# Mutating a minibinder against a GIY-YIG nuclease family protein

The target was a GIY-YIG nuclease family protein from Gammaproteobacteria.

Target sequence: MTRRKANQYFHVYILVSQSAESVVKVGKANNLSRTRSLARMGYAGRHDWSHIASFPMNSNHEALALESLVIAKLSNQGYKLPRMSWTNLINGKPSYADECFSCSAEHAITVANEMASLIEQHI

Starting binder sequence: NMKKLLSKFAKALKKFTNGDLSEEQVEKVVKALEELVEFGGVSEEFIEVAAEQFEGEKEQKKKKKKKQ

The predicted pose of the binder on its target:
Amino acid sequence: MTRRKANQYFHVYILVSQSAESVVKVGKANNLSRTRSLARMGYAGRHDWSHIASFPMNSNHEALALESLVIAKLSNQGYKLPRMSWTNLINGKPSYADECFSCSAEHAITVANEMASLIEQHI
Amino acid sequence: NMKKLLSKFAKALKKFTNGDLSEEQVEKVVKALEELVEFGGVSEEFIEVAAEQFEGEKEQKKKKKKKQ
Repeated sequence: MTRRKANQYFHVYILVSQSAESVVKVGKANNLSRTRSLARMGYAGRHDWSHIASFPMNSNHEALALESLVIAKLSNQGYKLPRMSWTNLINGKPSYADECFSCSAEHAITVANEMASLIEQHI
Repeated sequence: NMKKLLSKFAKALKKFTNGDLSEEQVEKVVKALEELVEFGGVSEEFIEVAAEQFEGEKEQKKKKKKKQ
């Protein structure tokens, strides 16, 4: 018996929306249905979020660190979009989106790989 | 000591993102690094390595510090 259950679901995801301007969202989730939920809610005023990449991590603190470093690095590179207000279409409540970036999906994936490697090299 | 390293990291993060991260986001990043060191088997040196990811080319060149 091999223990493969892996999936312990600590992962960082990258979503893209290409409505008017391409926008990337970085987040952490325990399951991959998050993309559909965000699109239905109208996260950041957008309904066309697509899942582009997922980065599974071995623990919650590694996933939090990866998410945080990717957000920090993309912000350092000048891609951070201002905090945006939006209305959640499922519950009618106002909310904010503050994890959105103007870079390409390919660039966000590159940064996520670099930050994941950095963490891995120091474990 | 880790508290001093985390404080230095937080200052670098704010400086090199030009205020684009909220205080809450900065605190979240700092906390994530603290937990990674505390529970993830990563040494405190990682905090400095992470801070170096945000330093600009000018800072890394250290032109004013280069004594040659």

All structures and effects on binding described here were computed predictions, not measurements.

## Candidate 1: Q60E

Gln60, in the binder's third helix, had no lasting contact with the target. In the prediction, the Q60E variant seemed to bind about as strongly as the starting design, which remained the baseline. Glu60 also stayed clear of the target, so its charge probably had little to act on.

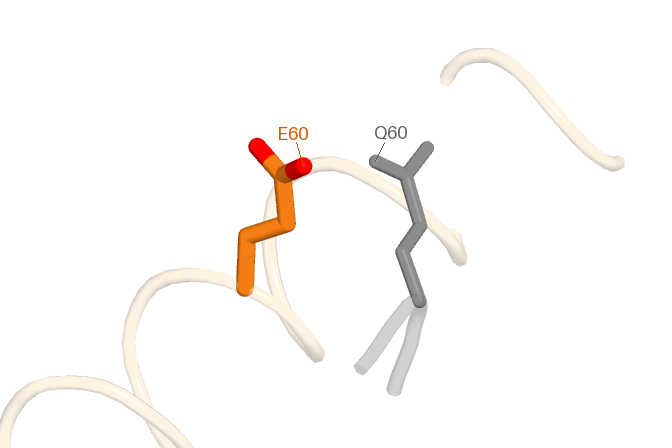
Q60E, with the old side chain gray and the new one orange; target residues, blue in close-ups, are too distant to appear here. Throughout, dashed lines are the polar contacts of just the one model drawn; the text goes by what most predictions agree on, which may be fewer bonds.

## Candidate 2: E35N

Glu35, in the binder's second helix, grazed the target's His61 and Leu64. E35N left predicted affinity essentially as it was and was not kept. The shorter, neutral Asn35 brushed only His61, and binder Gln25 stopped packing against target Asp98. Neither loss appeared to matter much.

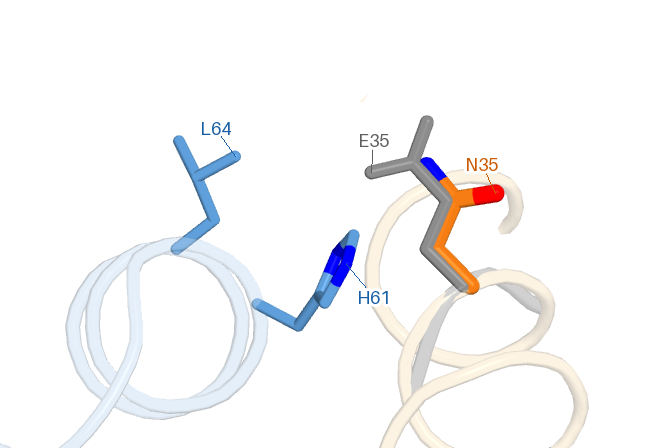
E35N beside target His61 and Leu64.

## Candidate 3: F54E

Phe54, in the binder's third helix, lay against target Ala72, Lys73 and Asn76, with a backbone hydrogen bond to Asn76. In modelled binding, the F54E variant was severely impaired, and it was dropped. It could not be placed reliably on the target. A carboxylate is costly to remove from water, and probably could not replace a ring covering nonpolar surface.

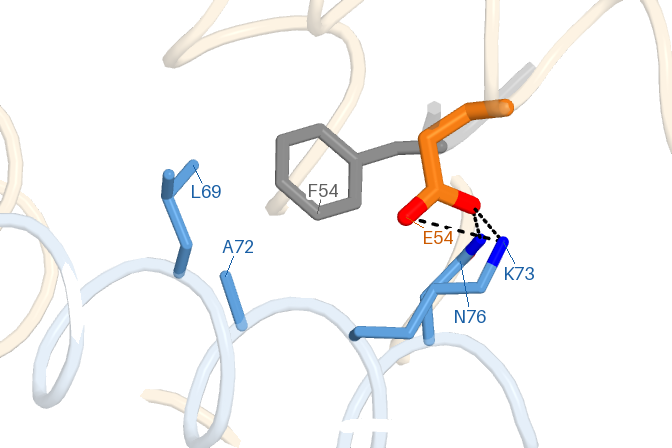
F54E with target Leu69, Ala72, Lys73 and Asn76.

## Candidate 4: E27K

This mutation reversed the charge of binder Glu27, a second-helix residue without a steady partner on the target. The E27K variant kept roughly the same predicted affinity, and the baseline stood. Lys27 found no partner either, which likely explained the tolerance.

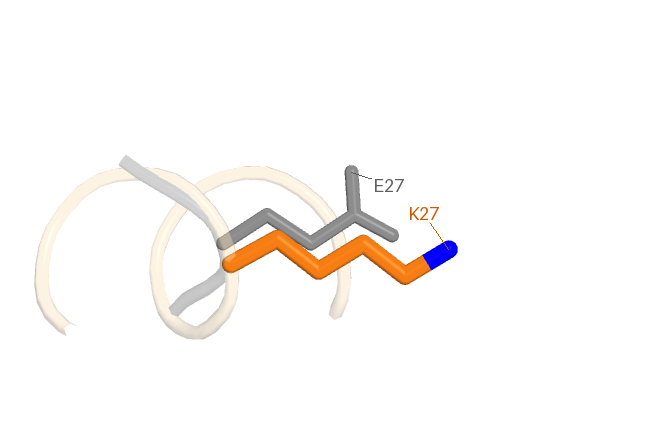
E27K, with no target residue near enough to draw.

## Candidate 5: L21F

Leu21, in the loop after the binder's first helix, rested on target Ser75 and Lys80. Relative to the baseline, L21F weakened the predicted association and was discarded. Phe21 kept those neighbours and also reached target Ile71 and Ala72, so the contacts alone did not explain the loss.

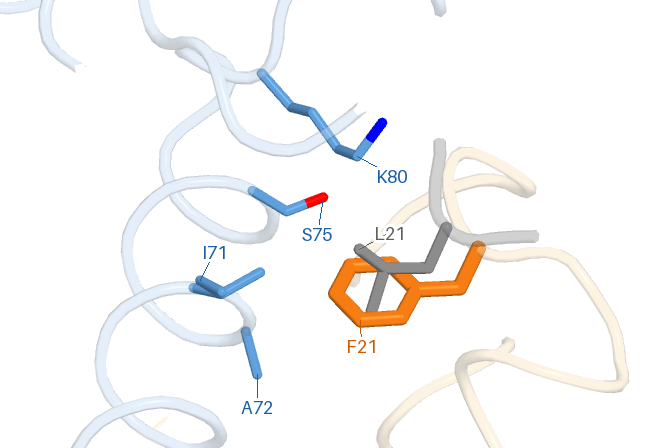
L21F among target Ile71, Ala72, Ser75 and Lys80.

## Candidate 6: V42E

Val42, in the loop before the binder's third helix, sat against target His122 and Ile123. The V42E variant seemed, as modelled, to bind less strongly than the baseline and was set aside. Glu42 still touched His122 and hydrogen-bonded to it, but lost Ile123. The new bond presumably did not repay the cost of putting a charge at a partly nonpolar site.

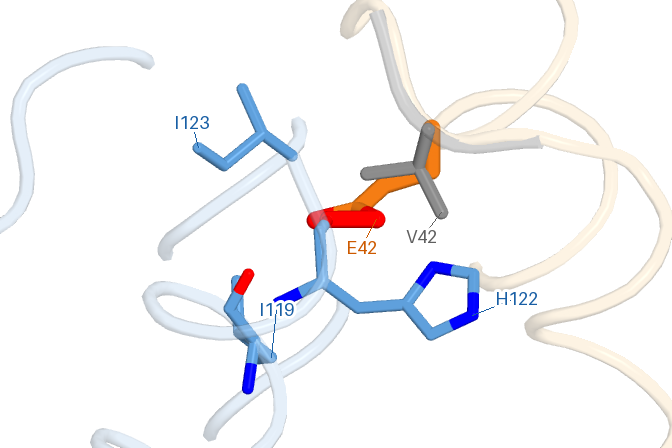
V42E near target Ile119, His122 and Ile123.

## Candidate 7: V29K/L36A/A50I

In the binder's second helix, Val29 contacted target Ser68, and Leu36 contacted target Glu62, Ala65 and Ile119. Ala50, in the third helix, only grazed target Leu69. V29K/L36A/A50I improved predicted affinity and became the baseline.

Lys29 lay along target Ser68 and Ile71, Ala36 merely brushed target His61 and Ala65, and Ile50 settled onto Leu69. Binder Phe16 gained packing against target Ala72, Lys73 and Asn76, while binder Thr17, Asp20 and Leu21 lost some of theirs. Adding bulk at one position and removing it at another may have reseated the helices, but no mutation could be credited alone.

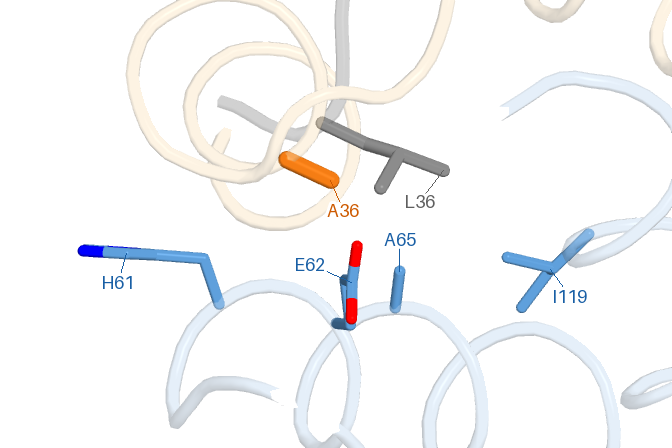
L36A with target His61, Glu62, Ala65 and Ile119.

## Candidate 8: S43K

The binder's loop residue Ser43 shared a backbone-to-backbone hydrogen bond with target His122. In computed binding, the S43K variant was improved, and the mutation joined V29K/L36A/A50I in the baseline.

Lys43 kept the bond and also packed against His122, plausibly through its long aliphatic stem. Binder Val49 gained contact with that histidine too, and the backbone of binder Gly41 bonded to target Glu62, although binder Leu33 left target Ala65. A snugger fit around this loop may have produced the gain.

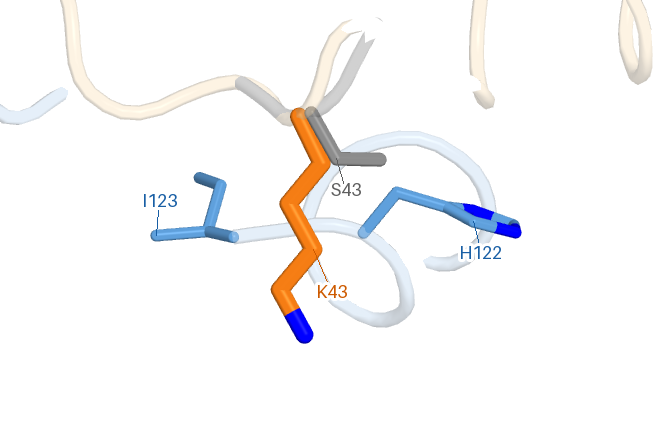
S43K beside target His122 and Ile123.

## Candidate 9: L13K/I50T/E57L

Leu13, in the binder's first helix, skimmed target Ala72. In the third helix, Ile50 covered target Leu69 and Glu57 formed a salt bridge with target Lys73. The L13K/I50T/E57L variant lost much of its predicted affinity and was dropped. No dependable binding arrangement emerged. Making nonpolar positions polar and removing the salt bridge could each have contributed.

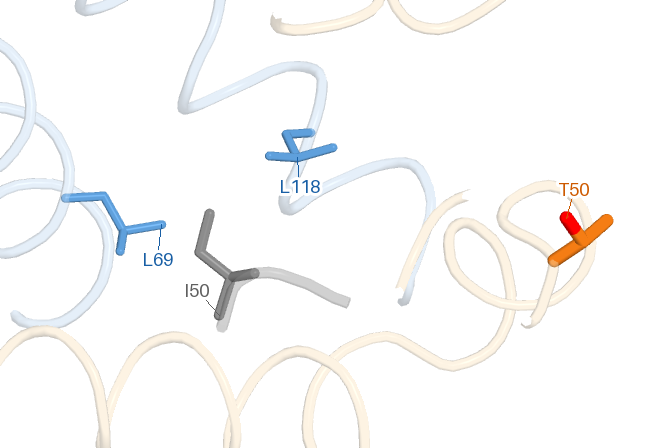
I50T with target Leu69 and Leu118.

## Candidate 10: L21R/A32I/K43R

The binder's loop residues Leu21 and Lys43 met target Lys80 and His122 respectively, and its second-helix Ala32 met target Leu64. Relative to the baseline, L21R/A32I/K43R greatly weakened the modelled association and was rejected. The complex was too uncertain to show new contacts. Arg21 might have been repelled by Lys80, or the branched Ile32 might have crowded Leu64.

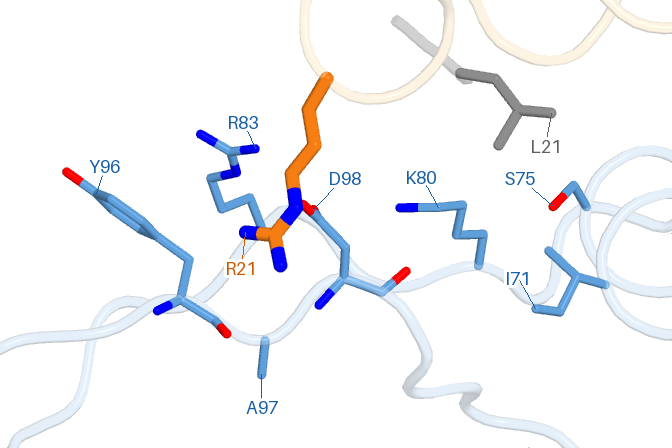
L21R amid target residues including Ser75, Lys80, Arg83 and Asp98.

## Candidate 11: L33I

Leu33, in the binder's second helix, by now had no persistent target contact. The L33I variant seemed in the model to bind about as strongly as the baseline and was not adopted. Ile33 reached target Ala65 and Leu69, but exchanging one nonpolar isomer for another apparently brought no net benefit.

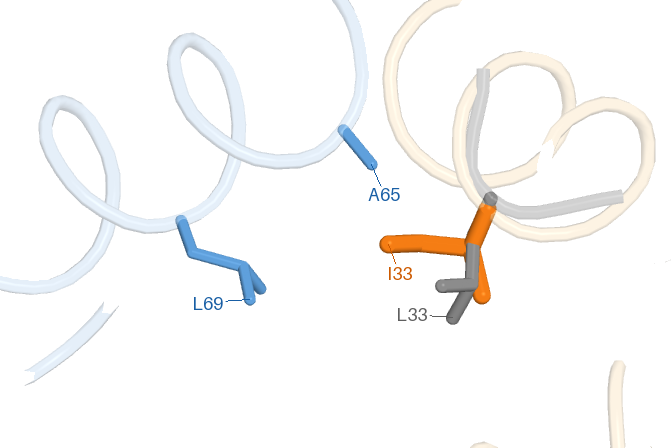
L33I facing target Ala65 and Leu69.

## Candidate 12: L21F/K29R/F54E

Binder Leu21 touched target Lys80, binder Lys29 lay along target Ser68 and Ile71, and binder Phe54 covered target Leu69 and Ala72. Predicted binding of the L21F/K29R/F54E variant was badly impaired, so the baseline held. No trustworthy placement was found. F54E was the likeliest cause, having been very damaging alone on the starting design, and L21F had also hurt there. The effect of K29R remained unknown.

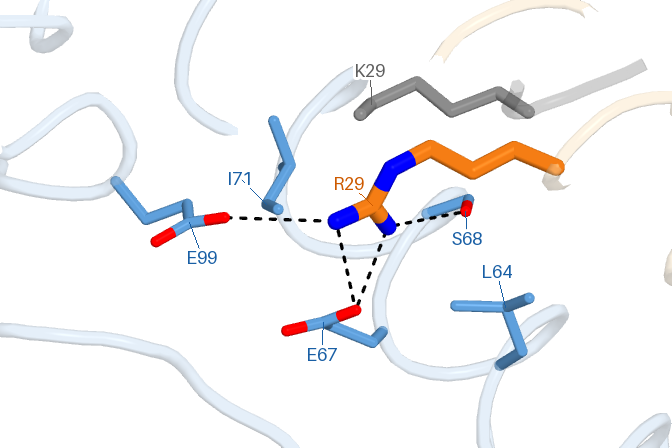
K29R with target Leu64, Glu67, Ser68, Ile71 and Glu99.

## Candidate 13: F16L/L21I/E57F

Phe16, in the binder's first helix, spanned target Ala72, Lys73 and Asn76, with a backbone hydrogen bond to Asn76. Binder Leu21 met target Lys80, and binder Glu57 paired with Lys73. The F16L/L21I/E57F variant lost a great deal of computed affinity and was discarded. Its position on the target was unresolved. Losing the broad ring or the charge pair, or adding branching in the loop, might have been responsible.

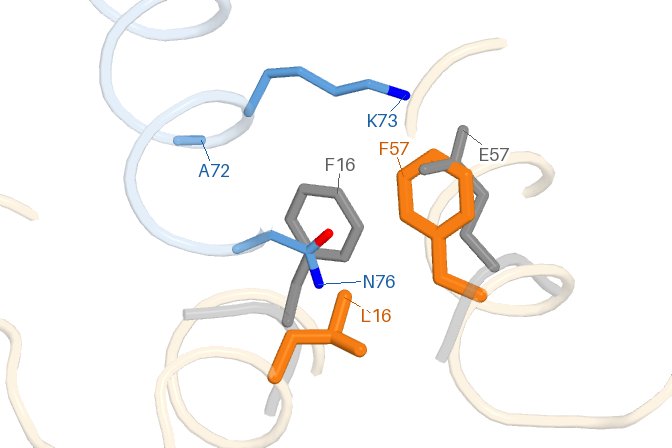
F16L and E57F around target Ala72, Lys73 and Asn76.

## Candidate 14: F16L/L21I/A36V

The same mutations at binder Phe16 and Leu21 came with one at binder Ala36, which lightly touched target His61, Glu62 and Ala65. Relative to the baseline, F16L/L21I/A36V sharply weakened the predicted association and was not kept. Again no reliable complex emerged. Because binder Glu57 was intact this time, suspicion fell on the shared F16L/L21I pair, although A36V could also have contributed.

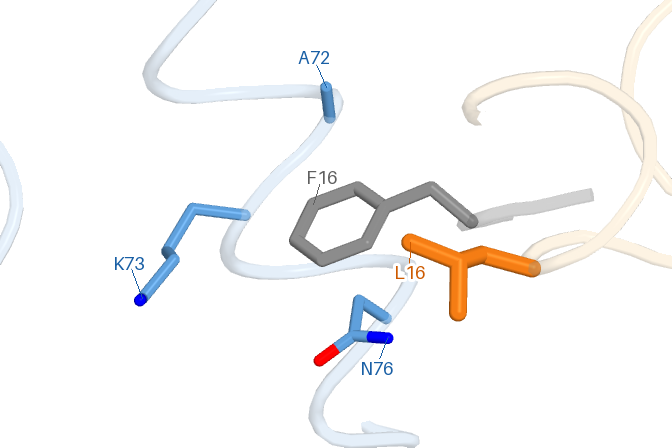
F16L beside target Ala72, Lys73 and Asn76.

## Candidate 15: F16V/K43G/E45L

Binder Phe16 covered the target's Ala72, Lys73 and Asn76, while the binder's Lys43 and third-helix Glu45 leaned on target His122. In modelled binding, the F16V/K43G/E45L variant was heavily impaired, leaving the baseline in place.

Val16 touched target Ser75 and Asn76 without the former hydrogen bond. Gly43 retained only its backbone bond to His122, and Leu45 scarcely reached that residue. Binder Phe9 and Leu13 gained contact with Ala72 as binder Thr17 lost it, and binder Gly41 lost its bond to target Glu62. The first helix had probably shifted while the hold around His122 loosened.

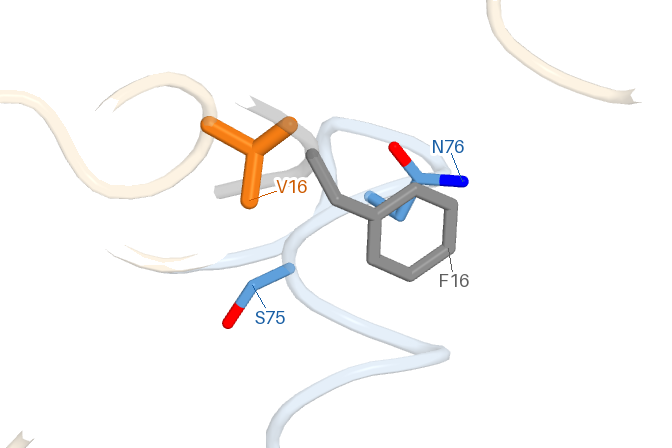
F16V with target Ser75 and Asn76.

## Candidate 16: A32W/A36N/V42I

Binder Ala32 sat against target Leu64. Binder Ala36 skimmed target His61, Glu62 and Ala65, and binder Val42 skimmed target Glu62, Ile119, His122 and Ile123. As predicted, the A32W/A36N/V42I variant seemed to bind far less strongly than the baseline, and it was dropped. Its contacts could not be established. Larger side chains, especially tryptophan, may have kept the second helix away from the target.

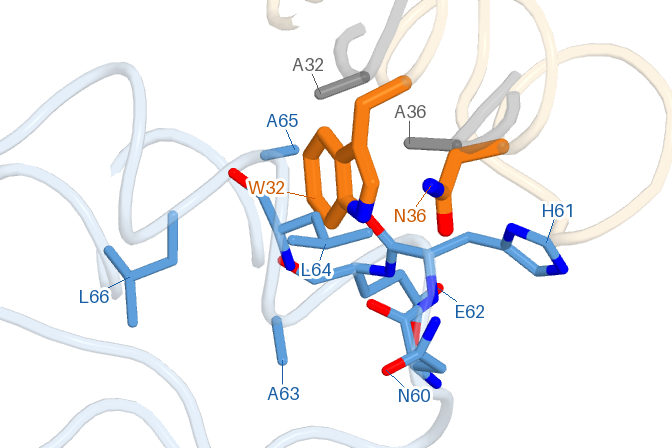
A32W and A36N along the target stretch from Asn60 to Leu66.

## Candidate 17: L21F/K43H/F54W

Binder Leu21 met target Lys80, binder Lys43 held target His122, and binder Phe54 covered target Leu69 and Ala72. L21F/K43H/F54W left expected affinity about where it was and was not adopted.

Phe21 touched target Ile71, Ser75 and Lys80, His43 kept only the backbone bond, and Trp54 covered the same residues as phenylalanine. Binder Asp20 gained a hydrogen bond to Ser75, while binder Val49 and Ile50 lost their packing on His122 and Leu69 respectively. Gains and losses may have cancelled, with tryptophan preserving the aromatic cover that glutamate could not provide.

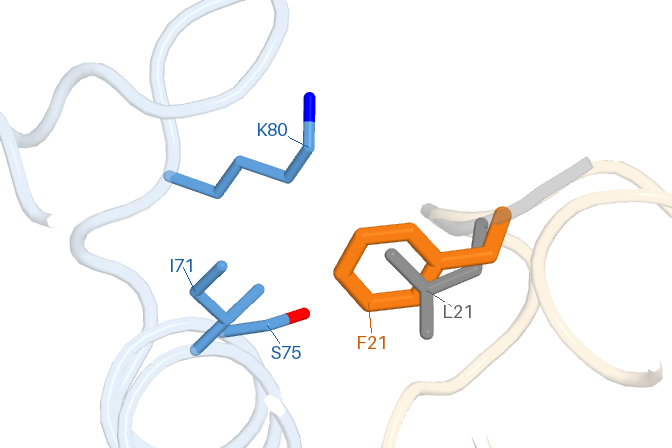
L21F near target Ile71, Ser75 and Lys80.

## The final design and what the target favored

The best design overall was candidate 8, carrying V29K/L36A/S43K/A50I. It was predicted to bind better than the start, with a confidently modelled interface.

Final binder sequence: NMKKLLSKFAKALKKFTNGDLSEEQVEKKVKALEEAVEFGGVKEEFIEVIAEQFEGEKEQKKKKKKKQ

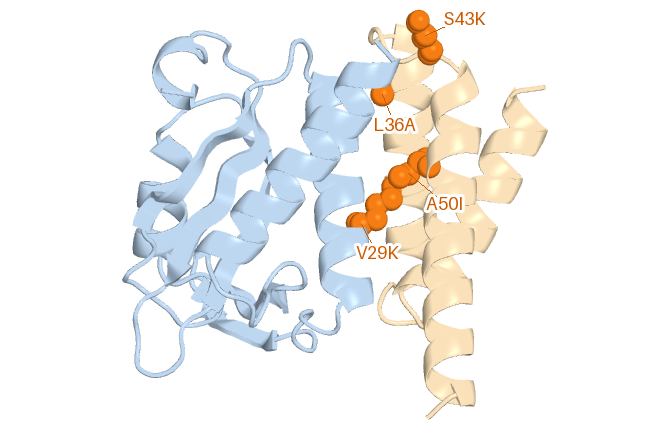
The final complex, with the target pale blue, the binder pale orange and the side chains changed from the start as orange spheres.

The predictions favored nonpolar cover over the target helix bearing Leu69 and Ala72, with aromatic rings at binder positions 16 and 54. The evidence was most direct at 54, since Phe16 was only mutated in combinations. Binder Lys29, Ala36 and Ile50 were favored as a set, and binder Glu57 supplied an acidic partner for target Lys73.

Around target His122, they favored valine over glutamate at binder position 42 and lysine over serine at 43. Binder Phe46, never mutated, bridged target Leu69, Leu118, Ile119 and His122.

They argued against glutamate at binder positions 42 and 54, and against L21F alone. Combinations that shrank binder Phe16, enlarged Ala32 or replaced Glu57 also fared very poorly, though the individual causes were not isolated. Charge changes away from the interface offered no predicted gain, and extra contacts did not by themselves make a better design.